The starting design is an antibody Fv against a DUF5678 domain-containing protein from Tannerella serpentiformis.

Target: MRNRNIVEIRVAIRQYKNYWWACLFGKPDIEVTGPTEENVKSQIRDHLYEQQSLGQYPPKAVFEIMYVYRPPRLNH

Starting design: VH: EVQLVQSGAEVKKPGESLKISCKGSGYTITFYTISWVRQMPGKGLEWMGFISLNNGFTNYAPSFQGQVTISADKSISTAYLQWSSLKASDTAMYYCARDQVFAEQPTLYSWGQGTLVTVSS VL: DIQMTQSPSSLSASVGDRVTITCRASQSIDDWLAWYQQKPGKAPKLLIYAASGLASGVPSRFSGSGSGTDFTLTISSLQPEDFATYYCQQSDDDPWTFGQGTKVEIK

Computed backbone of the complex, before any changes:
Amino acid sequence: MRNRNIVEIRVAIRQYKNYWWACLFGKPDIEVTGPTEENVKSQIRDHLYEQQSLGQYPPKAVFEIMYVYRPPRLNH
Amino acid sequence: EVQLVQSGAEVKKPGESLKISCKGSGYTITFYTISWVRQMPGKGLEWMGFISLNNGFTNYAPSFQGQVTISADKSISTAYLQWSSLKASDTAMYYCARDQVFAEQPTLYSWGQGTLVTVSS
Amino acid sequence: DIQMTQSPSSLSASVGDRVTITCRASQSIDDWLAWYQQKPGKAPKLLIYAASGLASGVPSRFSGSGSGTDFTLTISSLQPEDFATYYCQQSDDDPWTFGQGTKVEIK
């Protein structure tokens, strides 16, 4: 039976000219880059589940991820 | 904290190939990005591009696209910068630097000691 | 590409002087700007992140200010160990670019 413990996660995300970038708020050693928005979002989710399996989050936590978009920089 | 140790100085002739390395020491982490920065003799710093050790994703500054190859071996926490055919104009100091995020911005925080590449006949 | 222009290219100052170095971006970069110090024969060292954040271990005589296109690095009381070249760098757009550098000489 799944516990309804919600863990709120904030992620800074932005598009550079040729790639996407994201990082976890408050965890400066966790940043990801990739060719698409979904690619970086998938990397963030994979990281959170890995951290959960390592005991950094409650094993029954449900992640609620809020993506905070930075303004894109496209061809000035 | 990650320390970056670069391979030693190189003296090469035009047309030769070269691969220099940048090894992260301490513990292995897969969620960081290594940038390469060129400094020509007596000149400023030029960002060349990066590689994400997590997935091998690379990006190049336009002026370096097709001029060098950035690669990595994440099993040994090492990034590489490679030329297939060196030119005299490739003579420079080459730094690697690891991104660290401050205020939700990437910043070149940890720097290797540099690798001097000299290309002359 | 975002061009970063530093001023002055070089300066000479005495120990104890207030030193001001400016950096101008060719378009707004909000506060996505860092300052680095480089001593001869050494790798650059981060001083300031996000235009005004002081990096760990950096003396409080260093400060950064600005947003948008105009940025300033200030050394409130120049010390002999501050003899170096200083670079600004934007991380707002690809490719990341550095200013041309400002050489600070102690007289």

Residues are numbered sequentially along each chain, not by an antibody scheme. All structures and binding outcomes here are predictions, with no measurements behind them.

The heavy chain lies across the target's strands and an adjoining helix. Heavy-chain Phe31 touches target Val32 and His47, Phe50 and Phe57 rest against target Tyr19 and Thr33, and Asp99 sits near the like-charged target Glu31. Light-chain Asp92 forms salt bridges with target Arg14 and Arg73. Each design is built on, and compared with, the best so far, called the template.

The first design combines heavy-chain Ile29Asn and Phe31Tyr with light-chain Asp94Ser and Pro95Tyr, and is computed to be favorable. In CDR-H1, Tyr31 keeps the old ring's contacts, adds target Ile30 and forms a backbone hydrogen bond with target Glu31, while Asn29 only grazes the surface. In CDR-L3, Ser94 loses hydrogen bonds, but Tyr95 reaches target His76. The added aromatic packing may help, though no substitution is isolated. All four enter the template.

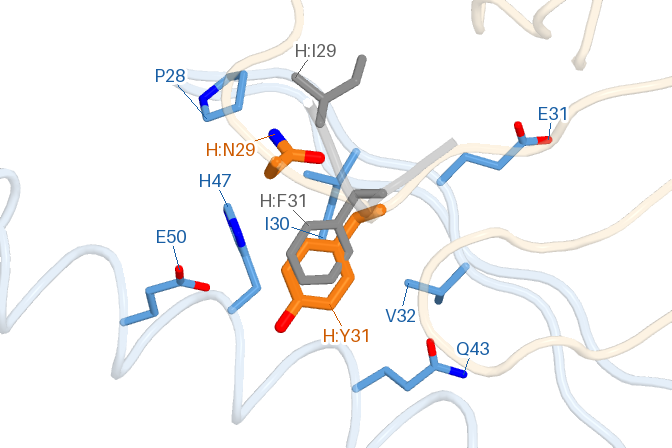
Heavy-chain Phe31Tyr and Ile29Asn, with old side chains in gray, new ones in orange, and target residues including Ile30, Val32 and His47 in blue. Dashes in these pictures mark polar contacts in a single prediction; the text follows the consensus of the predictions, so the two can differ.

Heavy-chain Val101Thr and Ala103Lys with light-chain Trp32Phe are computed to be neutral. Thr101 trades some packing for a hydrogen bond to target Glu31, Lys103 finds no steady partner, and Phe32 exchanges target Arg70 for Arg73. Gains and losses seem to cancel, and the template stays.

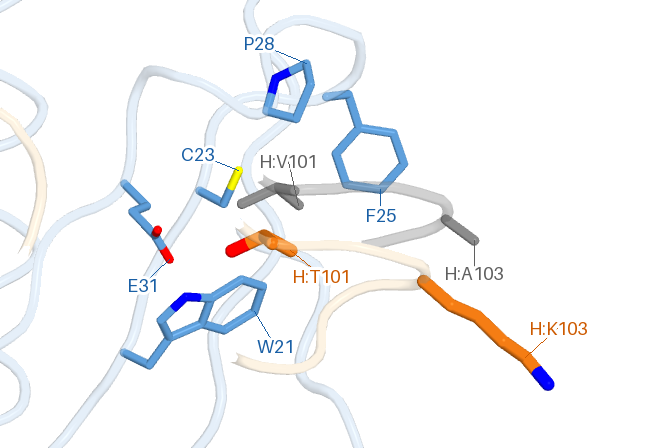
Heavy-chain Val101Thr and Ala103Lys near target Trp21, Cys23 and Glu31.

The pair of heavy-chain substitutions Asn55Arg and Pro106Arg is computed to be favorable. In CDR-H2, Asn55 bonded to the backbone of target Thr33; the longer, positive Arg55 reaches the target helix, hydrogen bonding to Ser42, packing against Gln43 and pairing with Asp46. Heavy-chain Ser52 takes over the Thr33 bond. In CDR-H3, Arg106 keeps proline's contact with target Trp21 and adds hydrogen bonds to target Tyr16 and Tyr19. Either arginine could be responsible, and both are carried forward.

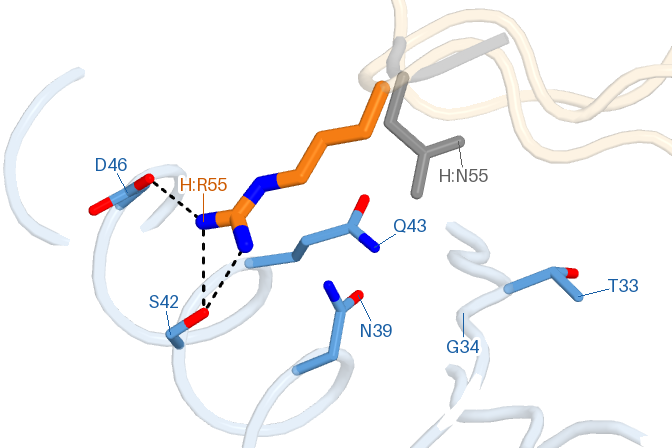
Heavy-chain Asn55Arg beside target Ser42, Gln43 and Asp46.

With heavy-chain Asn59Lys and Arg106Lys, the result is computed to be strongly unfavorable. Asn59 lay against target Tyr19, which Arg106 also touched. Two lysines may suit this aromatic patch poorly, but no reliable binding pose emerges to show it. The template is unchanged.

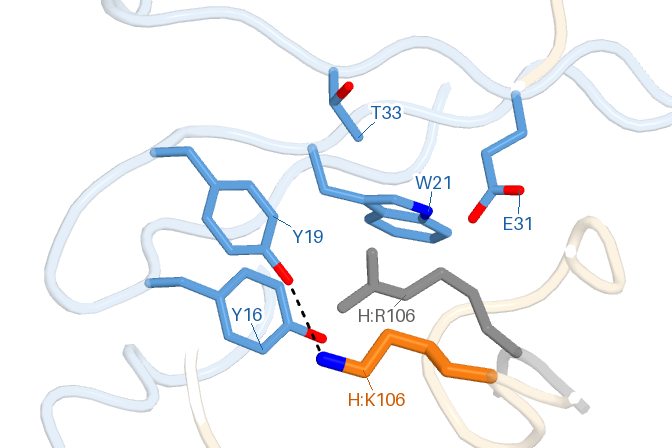
Heavy-chain Arg106Lys with target Tyr16, Tyr19 and Trp21.

Combining heavy-chain Arg55Thr with light-chain Asp92Trp is computed to be unfavorable. Threonine is too short and uncharged to keep the links to target Ser42 and Asp46, and heavy-chain Ser52 and Phe57 lose contact with target Thr33. Trp92 packs against target Arg14 and Pro71 but cannot form salt bridges. Both sites lose charge pairing, so the cost cannot be assigned to one.

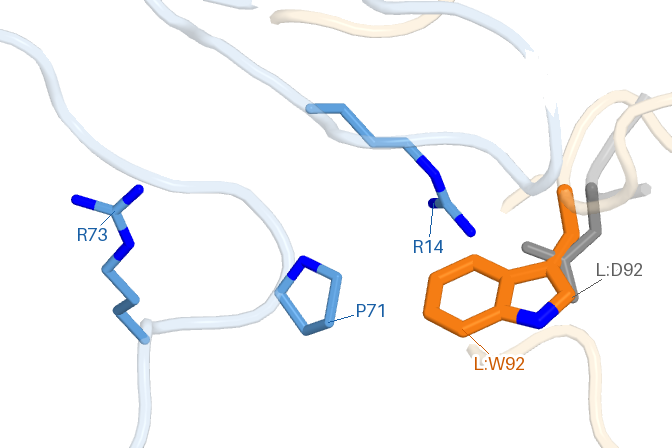
Light-chain Asp92Trp among target Arg14, Pro71 and Arg73.

Light-chain Ser28Gln and Asp92Val together are computed to be neutral, leaving the template in place. Gln28 loses the backbone hydrogen bond to target Arg73, and Val92 gives up its salt bridges to rest on target Pro72. The Asp92 salt bridges therefore appear dispensable, perhaps because new packing compensates.

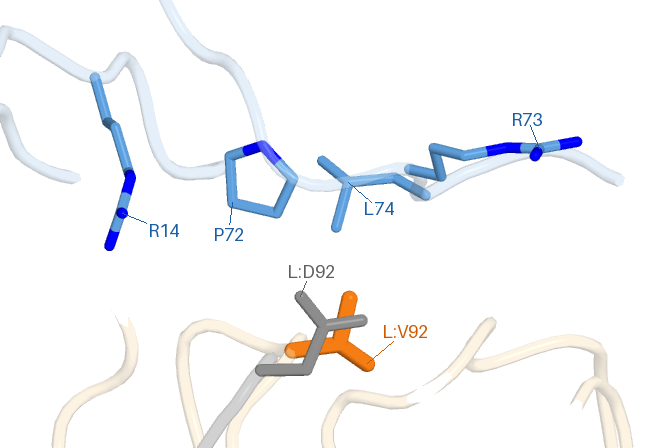
Light-chain Asp92Val near target Arg14, Pro72 and Arg73.

A design carrying heavy-chain Arg55His, Glu104Tyr and Arg106Val is computed to be strongly unfavorable. His55 bonds to target Asn39 but misses Asp46. Tyr104 packs against target Arg70 where glutamate formed a salt bridge, and Val106 keeps only target Trp21. Losing so many polar links together probably outweighs the added packing.

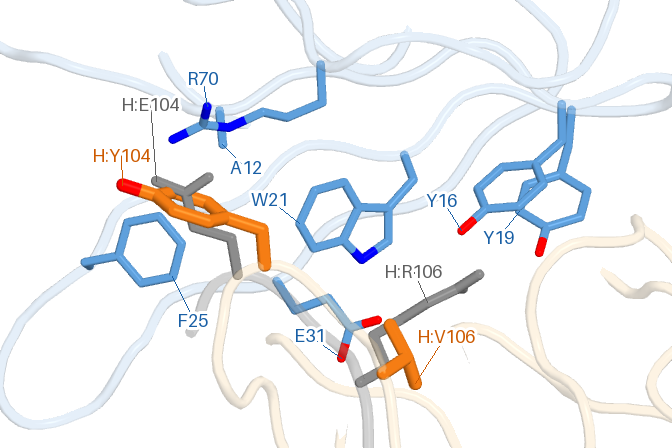
Heavy-chain Glu104Tyr and Arg106Val with target Trp21, Phe25 and Arg70.

Heavy-chain Tyr31Asn and Asn59Ile, joined by light-chain Asp92Glu, are computed to be unfavorable. In the template, Tyr31 packs against target Ile30, Val32, His47 and Glu50 and hydrogen bonds to both strand and helix; the small Asn31 merely brushes this area. Ile59 still touches target Tyr19, and Glu92 still pairs with target Arg14, though not Arg73. The missing ring is the likeliest cause.

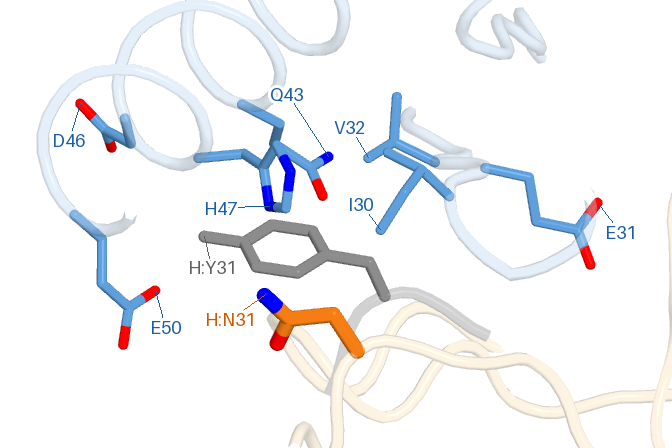
Heavy-chain Tyr31Asn beside target Val32, His47 and Glu50.

When heavy-chain Tyr31Asn is paired with Arg106Gln, the design is computed to be strongly unfavorable. Here Asn31 holds target Glu31, Val32 and His47 but lacks Ile30 and Glu50. Gln106 bonds to target Glu31 in place of Tyr16 and Tyr19. Both sites cover less of the target, although the contacts do not fully explain so large a drop.

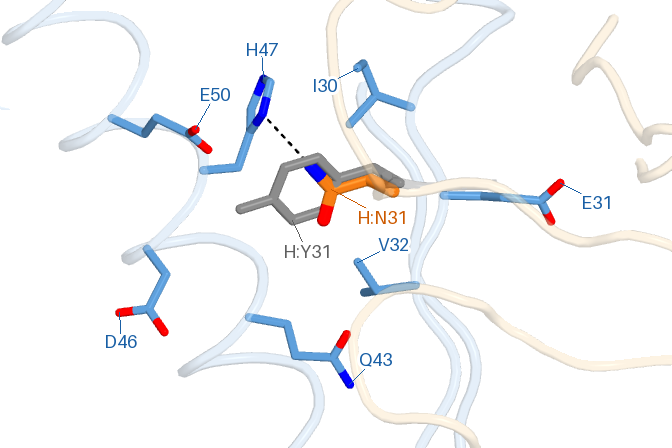
Heavy-chain Tyr31Asn with target Ile30, Glu31, Val32 and His47.

Heavy-chain Ser52Ala and Glu104Asp are computed to be neutral, and are not kept. Without a hydroxyl, Ala52 loses the bond to the target Thr33 backbone, apparently at little cost. Asp104 shifts its packing from target Phe25 to Ala12 and preserves the salt bridge with Arg70, suggesting that either acid serves here.

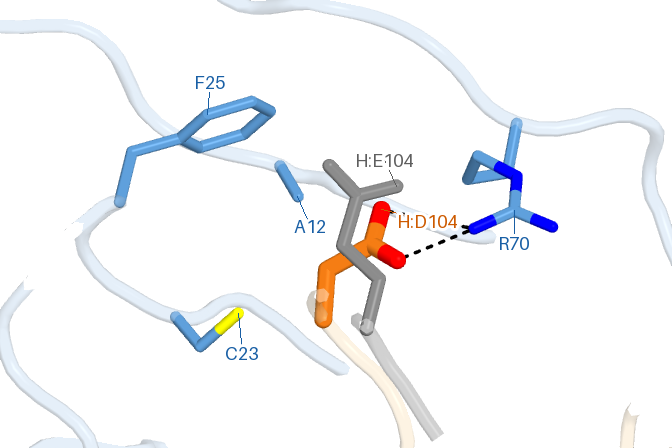
Heavy-chain Glu104Asp near target Ala12, Phe25 and Arg70.

The combination of heavy-chain Tyr31Ile and Ser52His with light-chain Asp92Glu is computed to be strongly unfavorable. Ile31 retains only target His47, so a hydrophobic side chain alone does not reproduce tyrosine's contacts. The bulkier His52 packs on target Val32 and Thr33 without serine's hydrogen bond, and Glu92 keeps a salt bridge only to target Arg14. New heavy-chain links to target Asp29 do not make up the difference.

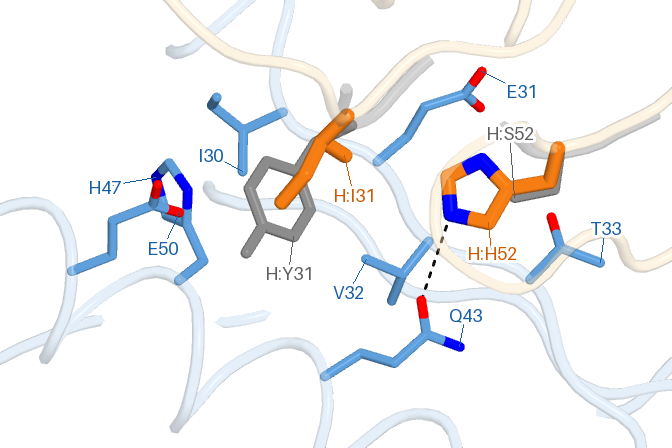
Heavy-chain Tyr31Ile and Ser52His with target Val32, Thr33 and His47.

Introducing heavy-chain Glu104Gly with light-chain Ser94Ile and Tyr95Phe is computed to be strongly unfavorable. Glycine removes the acid that paired with target Arg70 and may loosen CDR-H3. Isoleucine removes a hydroxyl from a position that bonded to the target Lys17 backbone, while Tyr95 had only grazed target Asn18. The complex cannot be modelled with confidence, so any explanation is tentative.

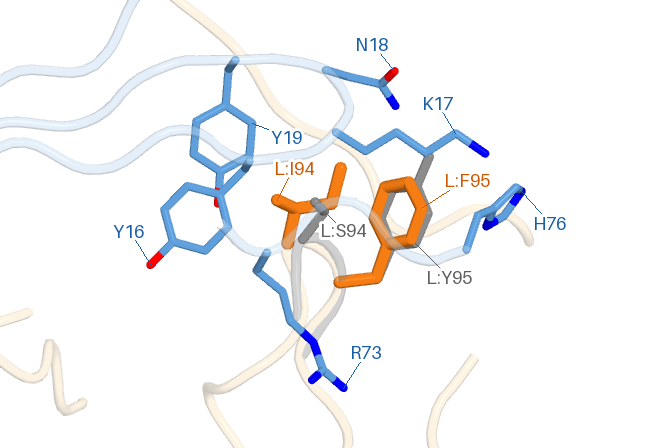
Light-chain Ser94Ile and Tyr95Phe, laid onto the template's pose, near target Tyr16, Lys17 and Asn18.

Heavy-chain Asn54Lys with light-chain Gln27Ile, Ser91His and Ser94Asn is computed to be unfavorable. Lys54 trades a hydrogen bond to target Gln43 for a salt bridge with Glu50, Asn94 engages target Lys17 through Tyr19, and His91, like serine, scarcely meets target Tyr16. However, Ile27 cannot hydrogen bond to target Arg73, and light-chain Asp93 loses its salt bridge there. With gains and losses mixed, the cause is unclear.

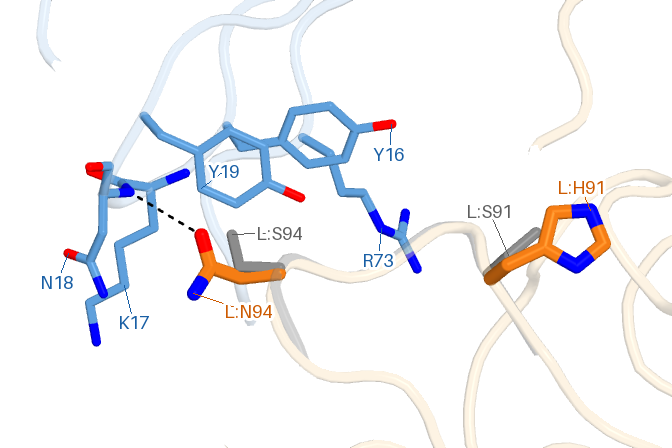
Light-chain Ser94Asn and Ser91His along target Tyr16, Lys17, Asn18 and Tyr19.

Heavy-chain Asn29Ile, Arg55Asn and Arg106Val are together computed to be unfavorable. Ile29 gains packing on target Pro28, but Asn55 withdraws from the helix to the target Thr33 backbone. Val106 touches target Trp21 and Glu31 without arginine's hydrogen bonds. Again a setback accompanies loss of the salt bridge to target Asp46.

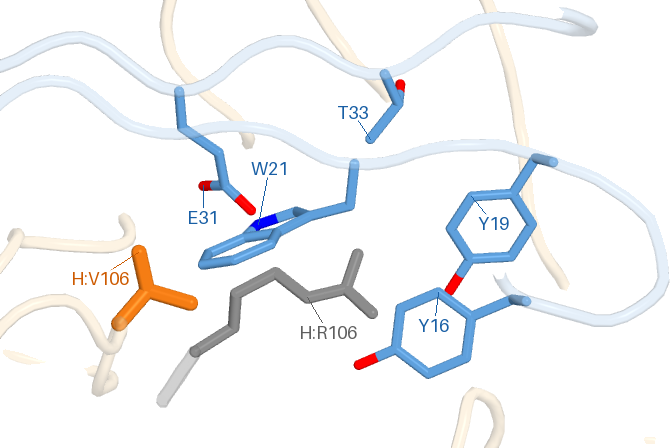
Heavy-chain Arg106Val among target Tyr16, Tyr19, Trp21 and Glu31.

Changing the heavy-chain neighbors with Asn54Ser and Arg55Thr is computed to be unfavorable. Ser54 preserves the hydrogen bond to target Gln43, whereas Thr55 packs there but loses Ser42 and Asp46. Heavy-chain Ser52 and Phe57 again release target Thr33. Because position 54 keeps its role, this is the clearest hint that Arg55 matters.

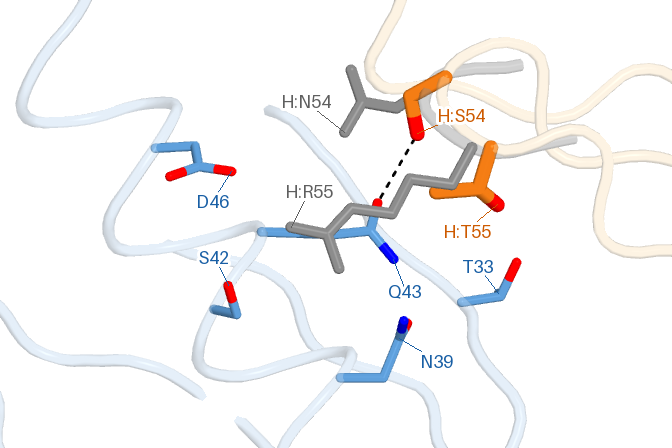
Heavy-chain Arg55Thr and Asn54Ser beside target Ser42, Gln43 and Asp46.

The heavy-chain set Asp99His, Val101Thr and Arg106Pro is computed to be favorable. His99 replaces a negative charge near target Glu31 with a ring that packs against it and hydrogen bonds to it. Thr101 keeps most of valine's contacts, and heavy-chain Arg98 gains a salt bridge with target Asp29. Pro106 touches only target Trp21, so the Arg106 hydrogen bonds are not essential here; proline may instead help shape the loop. Relief of charge repulsion is a plausible, though not isolated, reason for the gain. All three join the template.

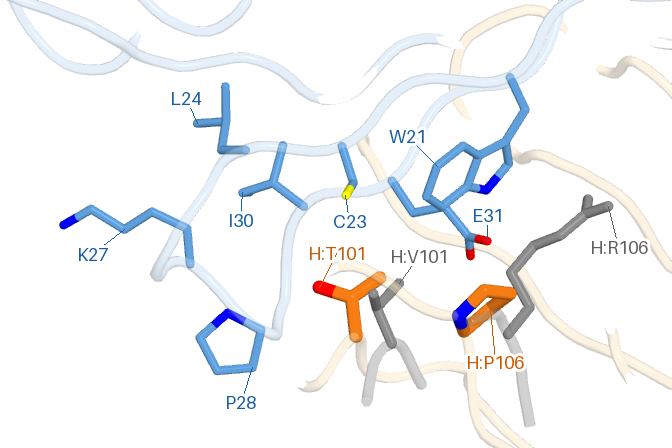
Heavy-chain Val101Thr and Arg106Pro with target Trp21, Cys23, Pro28 and Glu31.

A design with heavy-chain Tyr31Lys, Phe50Leu, Phe57Leu and Ala103Ser is computed to be strongly unfavorable. It removes the tyrosine spanning strand and helix and both rings that covered target Tyr19 and Thr33; Ala103 had bonded to target Arg70 through its backbone. No dependable pose results, so lost aromatic packing is only the probable cause.

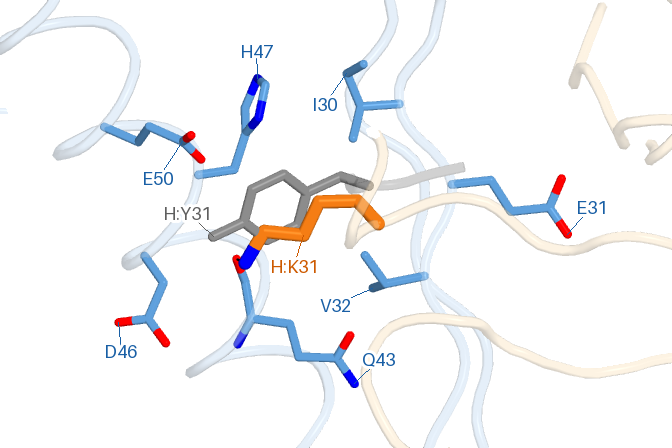
Heavy-chain Tyr31Lys near target Val32, His47 and Glu50.

The best design is thus the template that gained His99, and it is computed to be strongly favorable relative to the start, with a confidently modelled interface. Its net substitutions are heavy-chain Ile29Asn, Phe31Tyr, Asn55Arg, Asp99His and Val101Thr, and light-chain Asp94Ser and Pro95Tyr.

Final design: VH: EVQLVQSGAEVKKPGESLKISCKGSGYTNTYYTISWVRQMPGKGLEWMGFISLNRGFTNYAPSFQGQVTISADKSISTAYLQWSSLKASDTAMYYCARHQTFAEQPTLYSWGQGTLVTVSS VL: DIQMTQSPSSLSASVGDRVTITCRASQSIDDWLAWYQQKPGKAPKLLIYAASGLASGVPSRFSGSGSGTDFTLTISSLQPEDFATYYCQQSDDSYWTFGQGTKVEIK

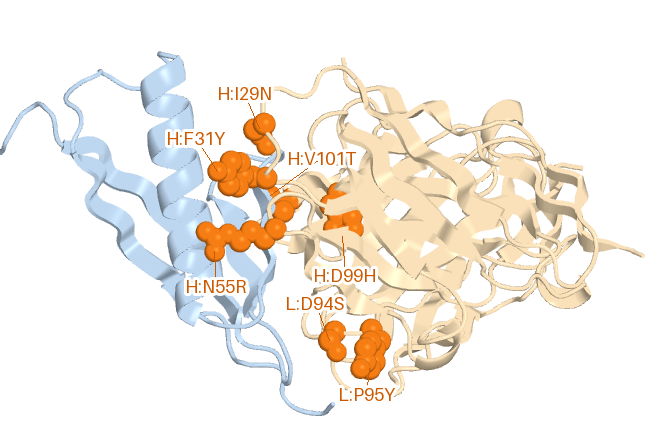
The whole final complex, with the target pale blue, the binder pale orange and side chains that differ from the start as orange spheres.

For this target, the predictions favor tyrosine at heavy-chain 31, bridging target Val32 and the helix at His47, and aromatic rings at heavy-chain 50 and 57 over target Tyr19 and Thr33. They favor a long, positive arginine at heavy-chain 55 for target Asp46, histidine rather than an acid at heavy-chain 99 beside target Glu31, and an acid at heavy-chain 104 near target Arg70. Proline or arginine suits heavy-chain 106 against target Trp21. The light chain meets target Arg14, Arg73 and His76 largely through polar and acidic residues, though its position 92 tolerates valine.

Since substitutions came in groups, these preferences remain inferences. The predictions argue against removing the heavy-chain rings at 31, 50 and 57, shortening heavy-chain Arg55, or giving up the acid at heavy-chain 104.